# Side-chain swaps in a minibinder against a Streptomyces dehydrogenase domain

The target was the UDP-glucose/GDP-mannose dehydrogenase C-terminal domain-containing protein of Streptomyces triticiradicis.

Target sequence: MGERGRPLTGARILIVGMAYKPGVEDLRESPALEIFDELARQGARVRFTDSMVRAAHVAGDIQESLLSPQTHEWDLVLVHTVHPGDDLTWLDDRDDVLDATYRLDTVAAKETL

Starting binder sequence: MNRFRWRERRLRFNERFRARLERFASNGADPSYEEVRLIWLELLIDFIEDFLERRRARRRAAA

In silico complex, binder last:
Amino acid sequence: MGERGRPLTGARILIVGMAYKPGVEDLRESPALEIFDELARQGARVRFTDSMVRAAHVAGDIQESLLSPQTHEWDLVLVHTVHPGDDLTWLDDRDDVLDATYRLDTVAAKETL
Amino acid sequence: MNRFRWRERRLRFNERFRARLERFASNGADPSYEEVRLIWLELLIDFIEDFLERRRARRRAAA
Repeated sequence: MGERGRPLTGARILIVGMAYKPGVEDLRESPALEIFDELARQGARVRFTDSMVRAAHVAGDIQESLLSPQTHEWDLVLVHTVHPGDDLTWLDDRDDVLDATYRLDTVAAKETL
Repeated sequence: MNRFRWRERRLRFNERFRARLERFASNGADPSYEEVRLIWLELLIDFIEDFLERRRARRRAAA
């Protein structure tokens, strides 16, 4: 059961949006922190970009928000938080984007979506 | 237009997540907030692994 391959090893993963929710700088309880740490723990090369969060303590270190993430090569771009005014049109033509903009505080209602 | 496939992937993830929660609840009590977060994280990691495996397979076939 734990013998599944390690597709995450060496994978270059960008997290778009580290903030807890749109429109804030707050990282407290952000699921993106858990995602970052777990992906990194499994061997992925993880970075983030967030227009309102300049730096975050992740994977045991301080990492800074990428200013020009579109100039890097990625295996996966994970969209977690989209702030008002963010321009993500550079993602429109890519085939490596996964939308994870679910807010856990709203999922507890179990209805939505 | 340019708006396209990442919104469709969002819809599929939402559907899978809701189904996972419903299956959890049918086995007993409603999940706690922490259990919901764990389910969400586990599903997302599985989704990412599956995505990367398929992408690597396409790149091998194209090489």

All target–binder complexes were modeled, so the structures and binding outcomes are predictions rather than measurements.

## The second helix and the target's nonpolar surface

Trp40Asn/Leu41Val was predicted to be harmful relative to the starting design, the initial parent sequence. The binder's Trp40 had rested against target Pro31, Ile35, Tyr102 and Leu104, whereas asparagine only grazed target Arg103. Valine at 41 kept target Ile35 but lost Glu34, and the binder shifted. Reduced nonpolar coverage was a plausible cause, though neither swap could be blamed individually.

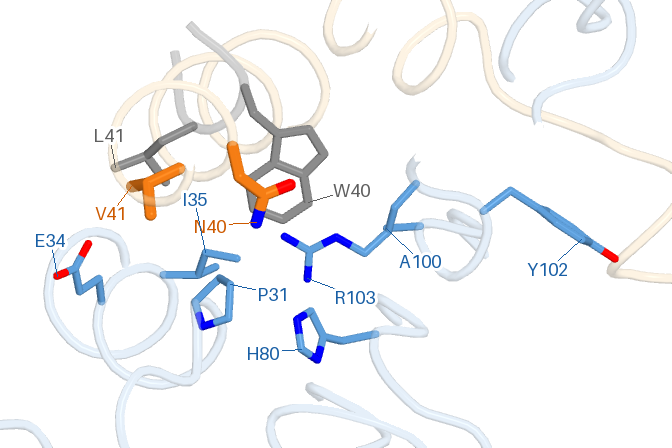
Trp40Asn/Leu41Val near target Pro31, Glu34, Ile35, Tyr102 and Arg103, with old side chains in gray, new ones in orange and target residues in blue. These views use one predicted model apiece and draw its polar contacts as dashes; some don't hold up in repeat predictions, and the text doesn't count them.

Predicted affinity was far lower for Ile48Phe/Glu49Met. In the parent sequence, Ile48 lay against target Leu39, Leu76 and Leu78, and Glu49 against target Pro7 and Leu8. The variant could not be placed reliably on the target, so no new contacts could be read. A rigid ring may have crowded the leucines, but the methionine could also have contributed.

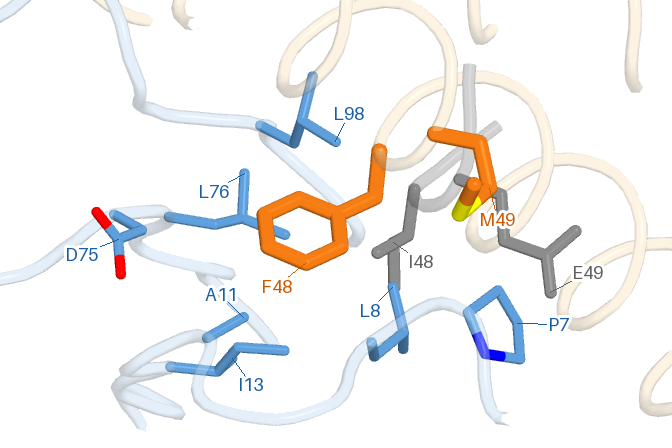
Ile48Phe/Glu49Met with target Pro7, Leu8, Leu76 and Leu98.

Arg18Phe/Leu41Phe was predicted to be harmless, with no clear gain, and was not kept. On the first helix, Arg18 had only brushed the target's C-terminus, while phenylalanine reached target Tyr102 and Val107. The ring at 41 added target Glu38 to the leucine's partners, Glu34 and Ile35. Extra packing thus did not guarantee an improvement.

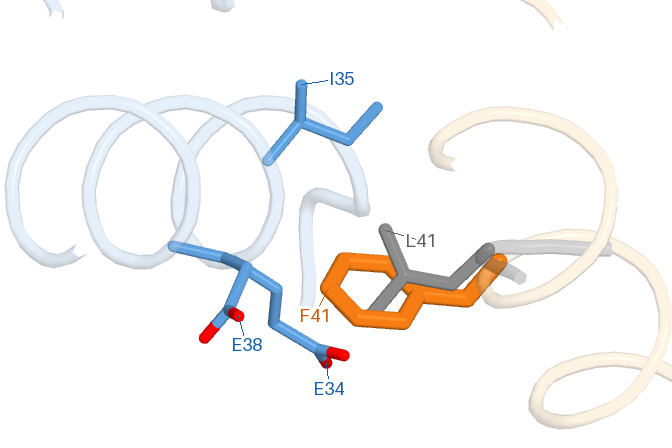
Leu41Phe beside target Glu34, Ile35 and Glu38.

## Basic side chains facing the target's acidic residues

Arg10Asn left predicted affinity essentially unchanged, and the parent sequence stayed. In the first helix, arginine had formed a salt bridge with target Asp99, hydrogen-bonded to Thr101 and leaned on Tyr102. Asparagine instead bonded to the backbone of target Val97 and touched Leu98. This alternative hold on the target's strand may have offset the lost salt bridge.

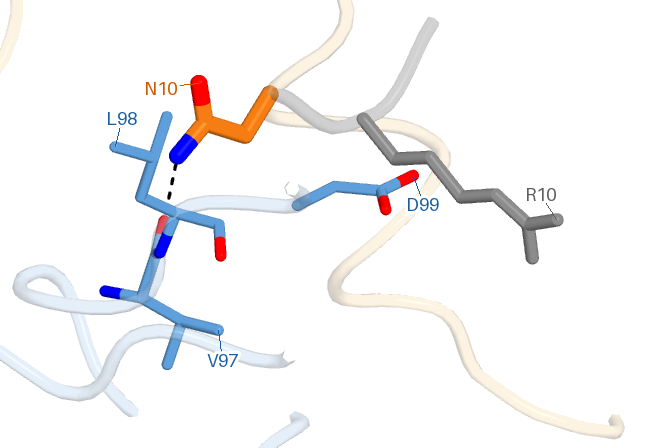
Arg10Asn near target Val97, Leu98 and Asp99, with the old binder superimposed on the new pose.

Arg37Lys was expected to help, and this variant became the parent sequence. Arginine at this second-helix position had paired with target Glu34 and touched Leu104. Lysine preserved both interactions, added a salt bridge to target Glu29 and lay against Pro31. Its compact charged tip may have fitted better between the glutamates.

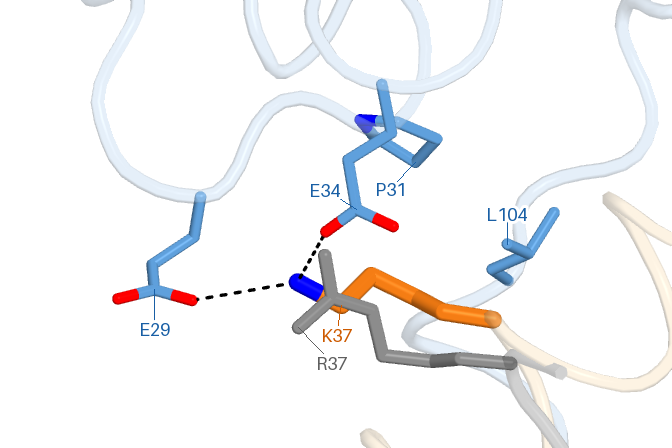
Arg37Lys among target Glu29, Pro31, Glu34 and Leu104.

Arg5Asn lowered predicted affinity relative to the new parent sequence. Near the start of the first helix, Arg5 had rested on target Asp92, with a backbone hydrogen bond between the two residues, but asparagine scarcely reached it. The binder's Arg7 also lost a salt bridge to target Asp99. A shorter, neutral side chain probably held this acidic edge less well.

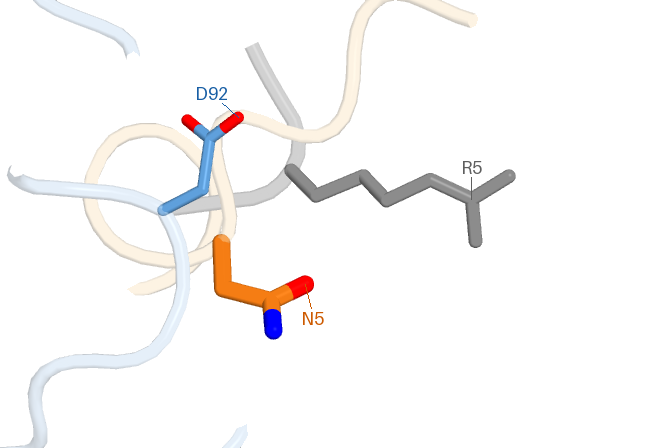
Arg5Asn beside target Asp92, with the old binder superimposed on the new pose.

## The middle of the second helix

Predicted affinity was far higher for Trp40Phe/Ile45Val, which became the parent sequence and retained Lys37. Tryptophan had contacted target Pro31, Ile35, His80 and Leu104, while phenylalanine settled against Tyr102 and Leu104. Ile45 had pressed on target Ile35, Glu38 and Leu39, whereas valine made only glancing contacts. At the binder's N-terminus, Asn2 gained a hydrogen bond to the backbone of target Asp93, and Arg3 a salt bridge to target Asp92. Smaller nonpolar side chains may have let the binder seat better, though the swaps' separate contributions were unknown.

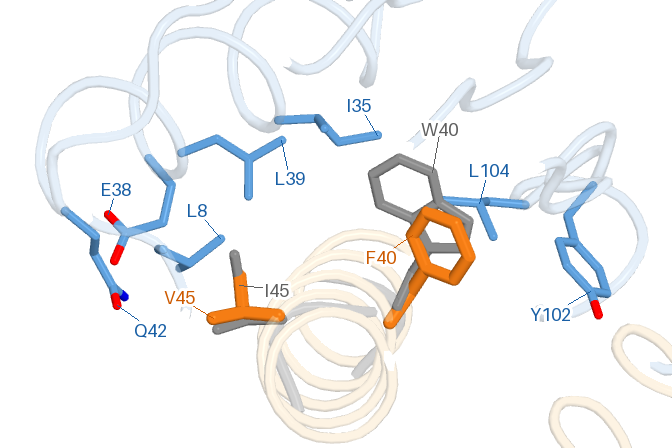
Trp40Phe/Ile45Val with target Ile35, Glu38, Leu39, Tyr102 and Leu104.

Glu49Asp was predicted to be very harmful. Glutamate had lain along Pro7 and Leu8 in the target's N-terminal loop. Aspartate stayed on Pro7, formed a salt bridge with target Arg6 and hydrogen-bonded to the Leu8 backbone. These local gains did not explain the result, although the distant contacts of binder Asn2 and Arg3 disappeared.

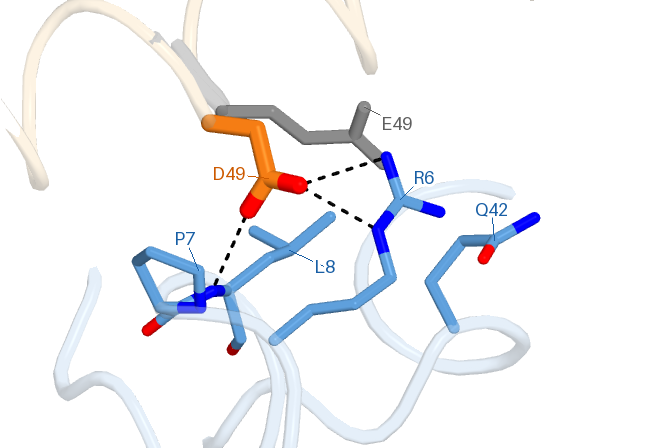
Glu49Asp beside target Arg6, Pro7 and Leu8.

## The first helix and neighboring positions

Trp6Met/Ala25Arg was expected to hurt considerably. The binder's Trp6 had covered target Leu91 and Val97, but methionine found no stable partner, and neither residue at 25 engaged the target consistently. The Asn2 and Arg3 contacts were again lost. Removing the broad ring might have mattered, but this variant could not separate the swaps.

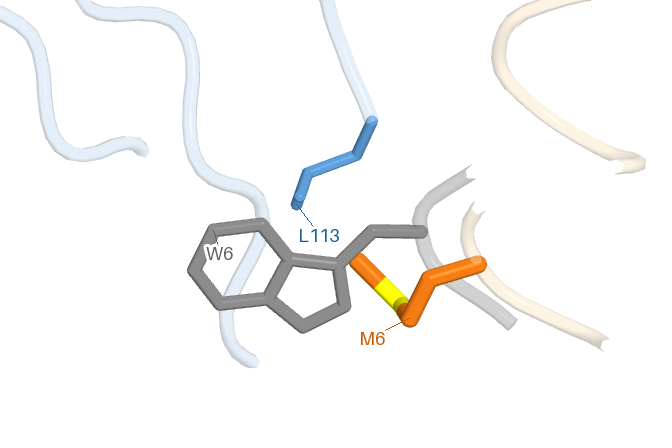
Trp6Met with target Leu113, the old binder superimposed on the new pose.

Ala25Arg alone also gave a much lower predicted affinity, so the preceding result could not be assigned to Trp6Met. Alanine had made no lasting contact, and arginine merely skimmed target Lys110, while the binder's N-terminal contacts vanished. Repulsion between positive charges was conceivable, but so faint a contact explained little.

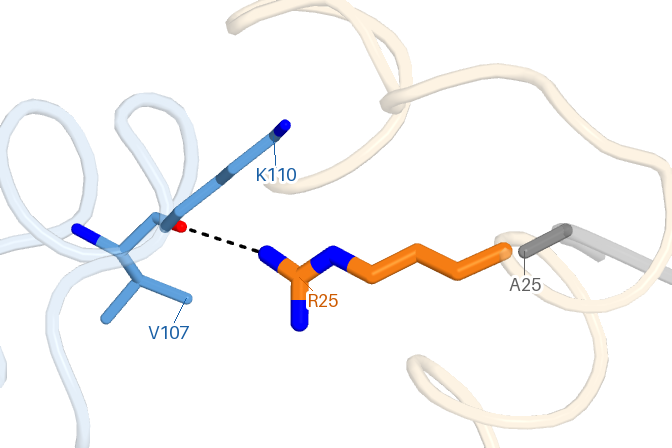
Ala25Arg near target Val107 and Lys110.

Glu22Asp/Glu49Asp was predicted to be strongly harmful. Binder position 22 had no persistent target partner with either acid. Asp49 again engaged target Arg6, Pro7 and the Leu8 backbone, while the binder moved and lost its Asn2 and Arg3 contacts. Because Glu49Asp alone had produced a large predicted loss, the effect of Glu22Asp remained unclear.

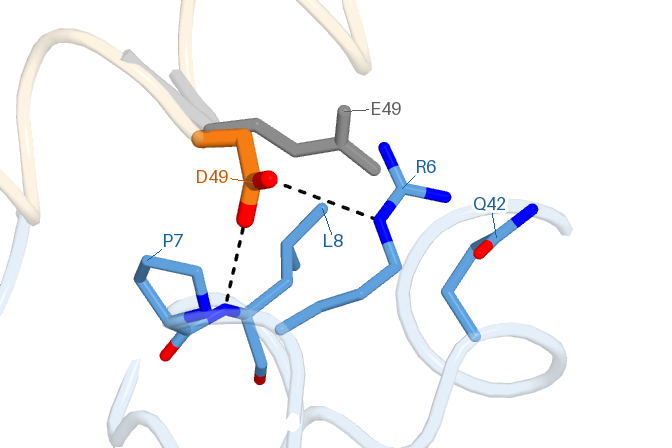
Glu49Asp with target Arg6, Pro7 and Leu8 in the Glu22Asp/Glu49Asp variant.

With Arg10Ala, predicted affinity fell sharply. Arginine had paired with target Asp99 and hydrogen-bonded to Thr101 and Tyr102, whereas alanine only touched target Val97. Since asparagine had been tolerated in an earlier parent sequence, the position appeared to need a hydrogen-bonding side chain more than a positive charge, although the different backgrounds limited that comparison.

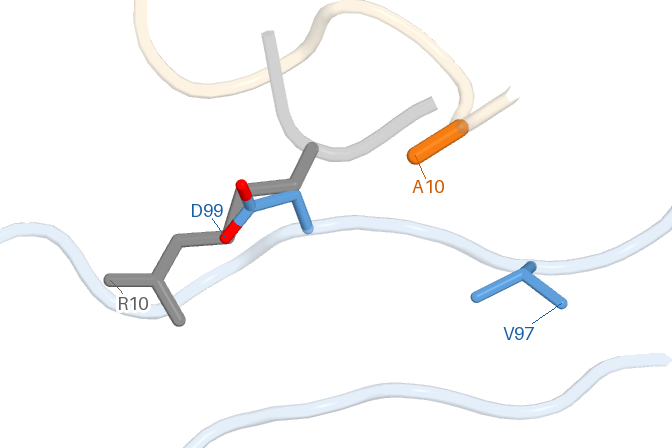
Arg10Ala near target Val97 and Asp99, with the old binder superimposed on the new pose.

Phe17His was expected to hurt greatly. The binder's phenylalanine had nestled among target Tyr102, Leu104, Val107 and Leu113. Histidine maintained none of these contacts, and the binder changed position. Its smaller, more polar ring was probably a poor match for this hydrophobic patch.

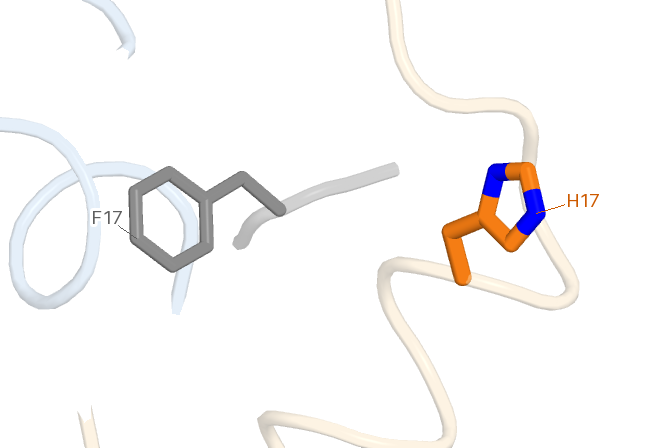
Phe17His, with the old binder superimposed on the new pose and no target residue near enough to be drawn.

Predicted affinity was much lower for Arg9Asn/Lys37Asn. Arg9 had hydrogen-bonded to the backbone of target Asp95 and Val97 and rested on Leu98, and asparagine retained only the Val97 bond. At binder position 37, the salt bridge to target Glu34 and packing on Leu104 gave way to a hydrogen bond with Arg103. The pose also changed. Either loss of a long, basic side chain could have been responsible.

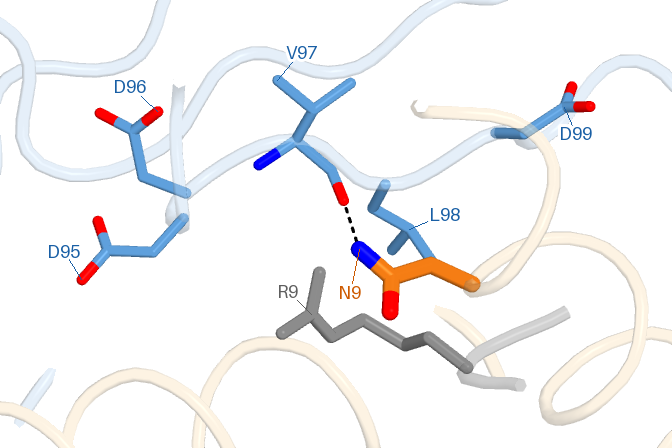
Arg9Asn alongside target Asp95, Val97 and Leu98.

## The second helix and the target's strands and loops

Phe51Tyr was predicted to be highly harmful, although both rings lay against target Leu76 and Asp96. The binder shifted and lost its Asn2 and Arg3 contacts. The added hydroxyl may have been awkward to accommodate, but the unchanged local partners offered no direct explanation.

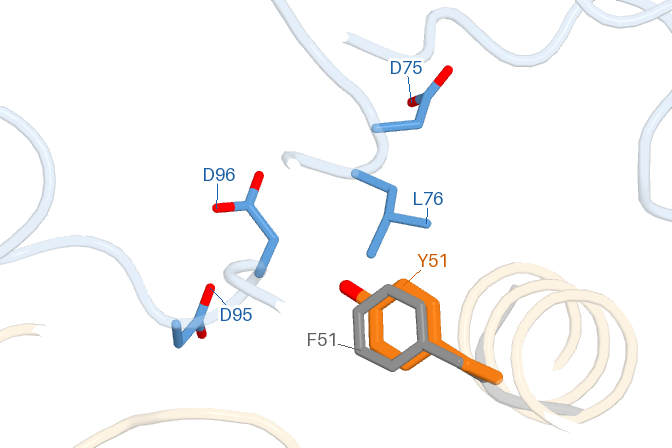
Phe51Tyr beside target Leu76 and Asp96.

Leu44Val/Phe51Tyr was also expected to hurt, though less than Phe51Tyr alone. Valine retained the leucine's contacts with target Ile35 and Leu78, and Tyr51 stayed on target Leu76 and Asp96. Elsewhere, binder Asn2 lost target Asp93, and binder Phe17 lost target Val107. The smaller residue at 44 may have eased the tyrosine's fit, but it was not tested alone.

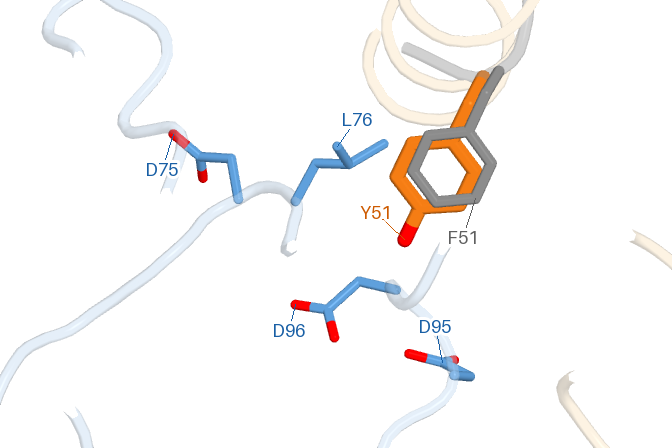
Phe51Tyr with target Leu76 and Asp96 in the Leu44Val/Phe51Tyr variant.

Glu49Asn was predicted to be harmless but offered no advantage and was not adopted. Like glutamate, asparagine rested on target Pro7 and Leu8, although binder Arg56 lost a bond to the target's Arg6 backbone and binder Arg59 lost its salt bridge to target Asp75. Neither a negative charge nor a long side chain therefore seemed necessary. Aspartate's difficulty may have come from combining that charge with a short reach, which altered how it met the loop.

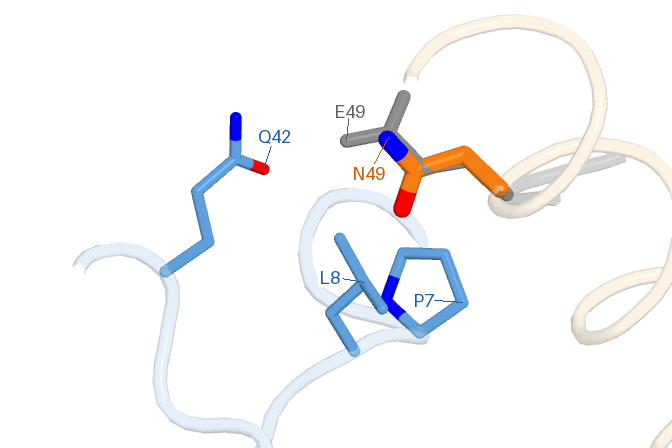
Glu49Asn near target Pro7, Leu8 and Gln42.

Phe40Met/Glu53Gln brought a large drop in predicted affinity. Methionine kept target Tyr102 but exchanged Leu104 for Pro31 and Ile35, while glutamine sat more closely on target Pro7 than glutamate had. The binder moved and lost its Asn2 and Arg3 contacts. A flexible chain may have positioned the helix less well than a ring, although Glu53Gln could not be excluded as the cause.

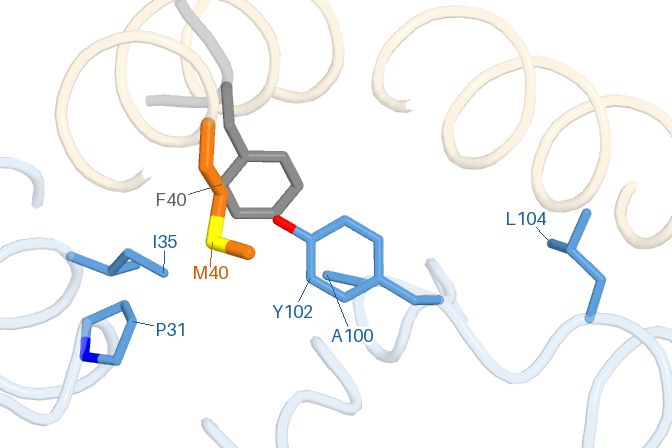
Phe40Met among target Pro31, Ile35, Tyr102 and Leu104.

## The resulting interface

The best design overall carried Arg37Lys/Trp40Phe/Ile45Val. Its predicted affinity was far higher than that of the starting design, and its interface was modeled with confidence.

Final binder sequence: MNRFRWRERRLRFNERFRARLERFASNGADPSYEEVKLIFLELLVDFIEDFLERRRARRRAAA

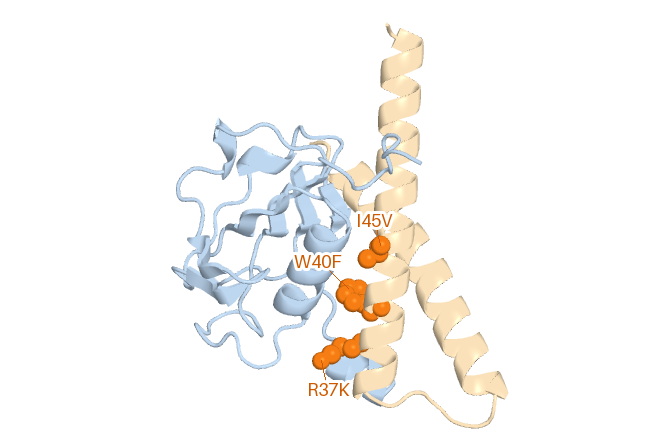
The whole final complex, with the target in pale blue, the binder in pale orange and side chains that differ from the start as orange spheres.

The predictions favored a nonpolar center, with binder Phe17 and Phe40 on the patch around target Tyr102 and Leu104, and phenylalanine at 40 accompanied by a small valine at 45. Binder Leu41, Leu44 and Ile48 covered the surface formed by target Ile35, Leu39, Leu76 and Leu78, while position 51 preferred phenylalanine to tyrosine beside target Leu76.

Around this center, the models favored lysine at binder position 37 facing target Glu34, a hydrogen-bonding side chain at 10 near the target's Val97–Asp99 strand, and glutamate or asparagine at 49 against target Pro7 and Leu8. Binder Arg9 and Arg56 also bonded to the target's backbone, though neither was tested alone. The Asn2 contact with target Asp93 vanished in every variant of the final design that lowered predicted affinity, usually with the Arg3 salt bridge, so it may have reported on overall seating rather than caused the differences.

Taken singly, the swaps that the predictions disfavored were alanine at 10, histidine at 17, arginine at 25, aspartate at 49, tyrosine at 51 and, in an earlier parent sequence, asparagine at 5. Paired swaps also suggested caution with asparagine or methionine at 40 and a bulky ring at 48. Overall, the models favored well-fitted nonpolar side chains edged by polar and basic ones, and did not reward added bulk or a new salt bridge for its own sake.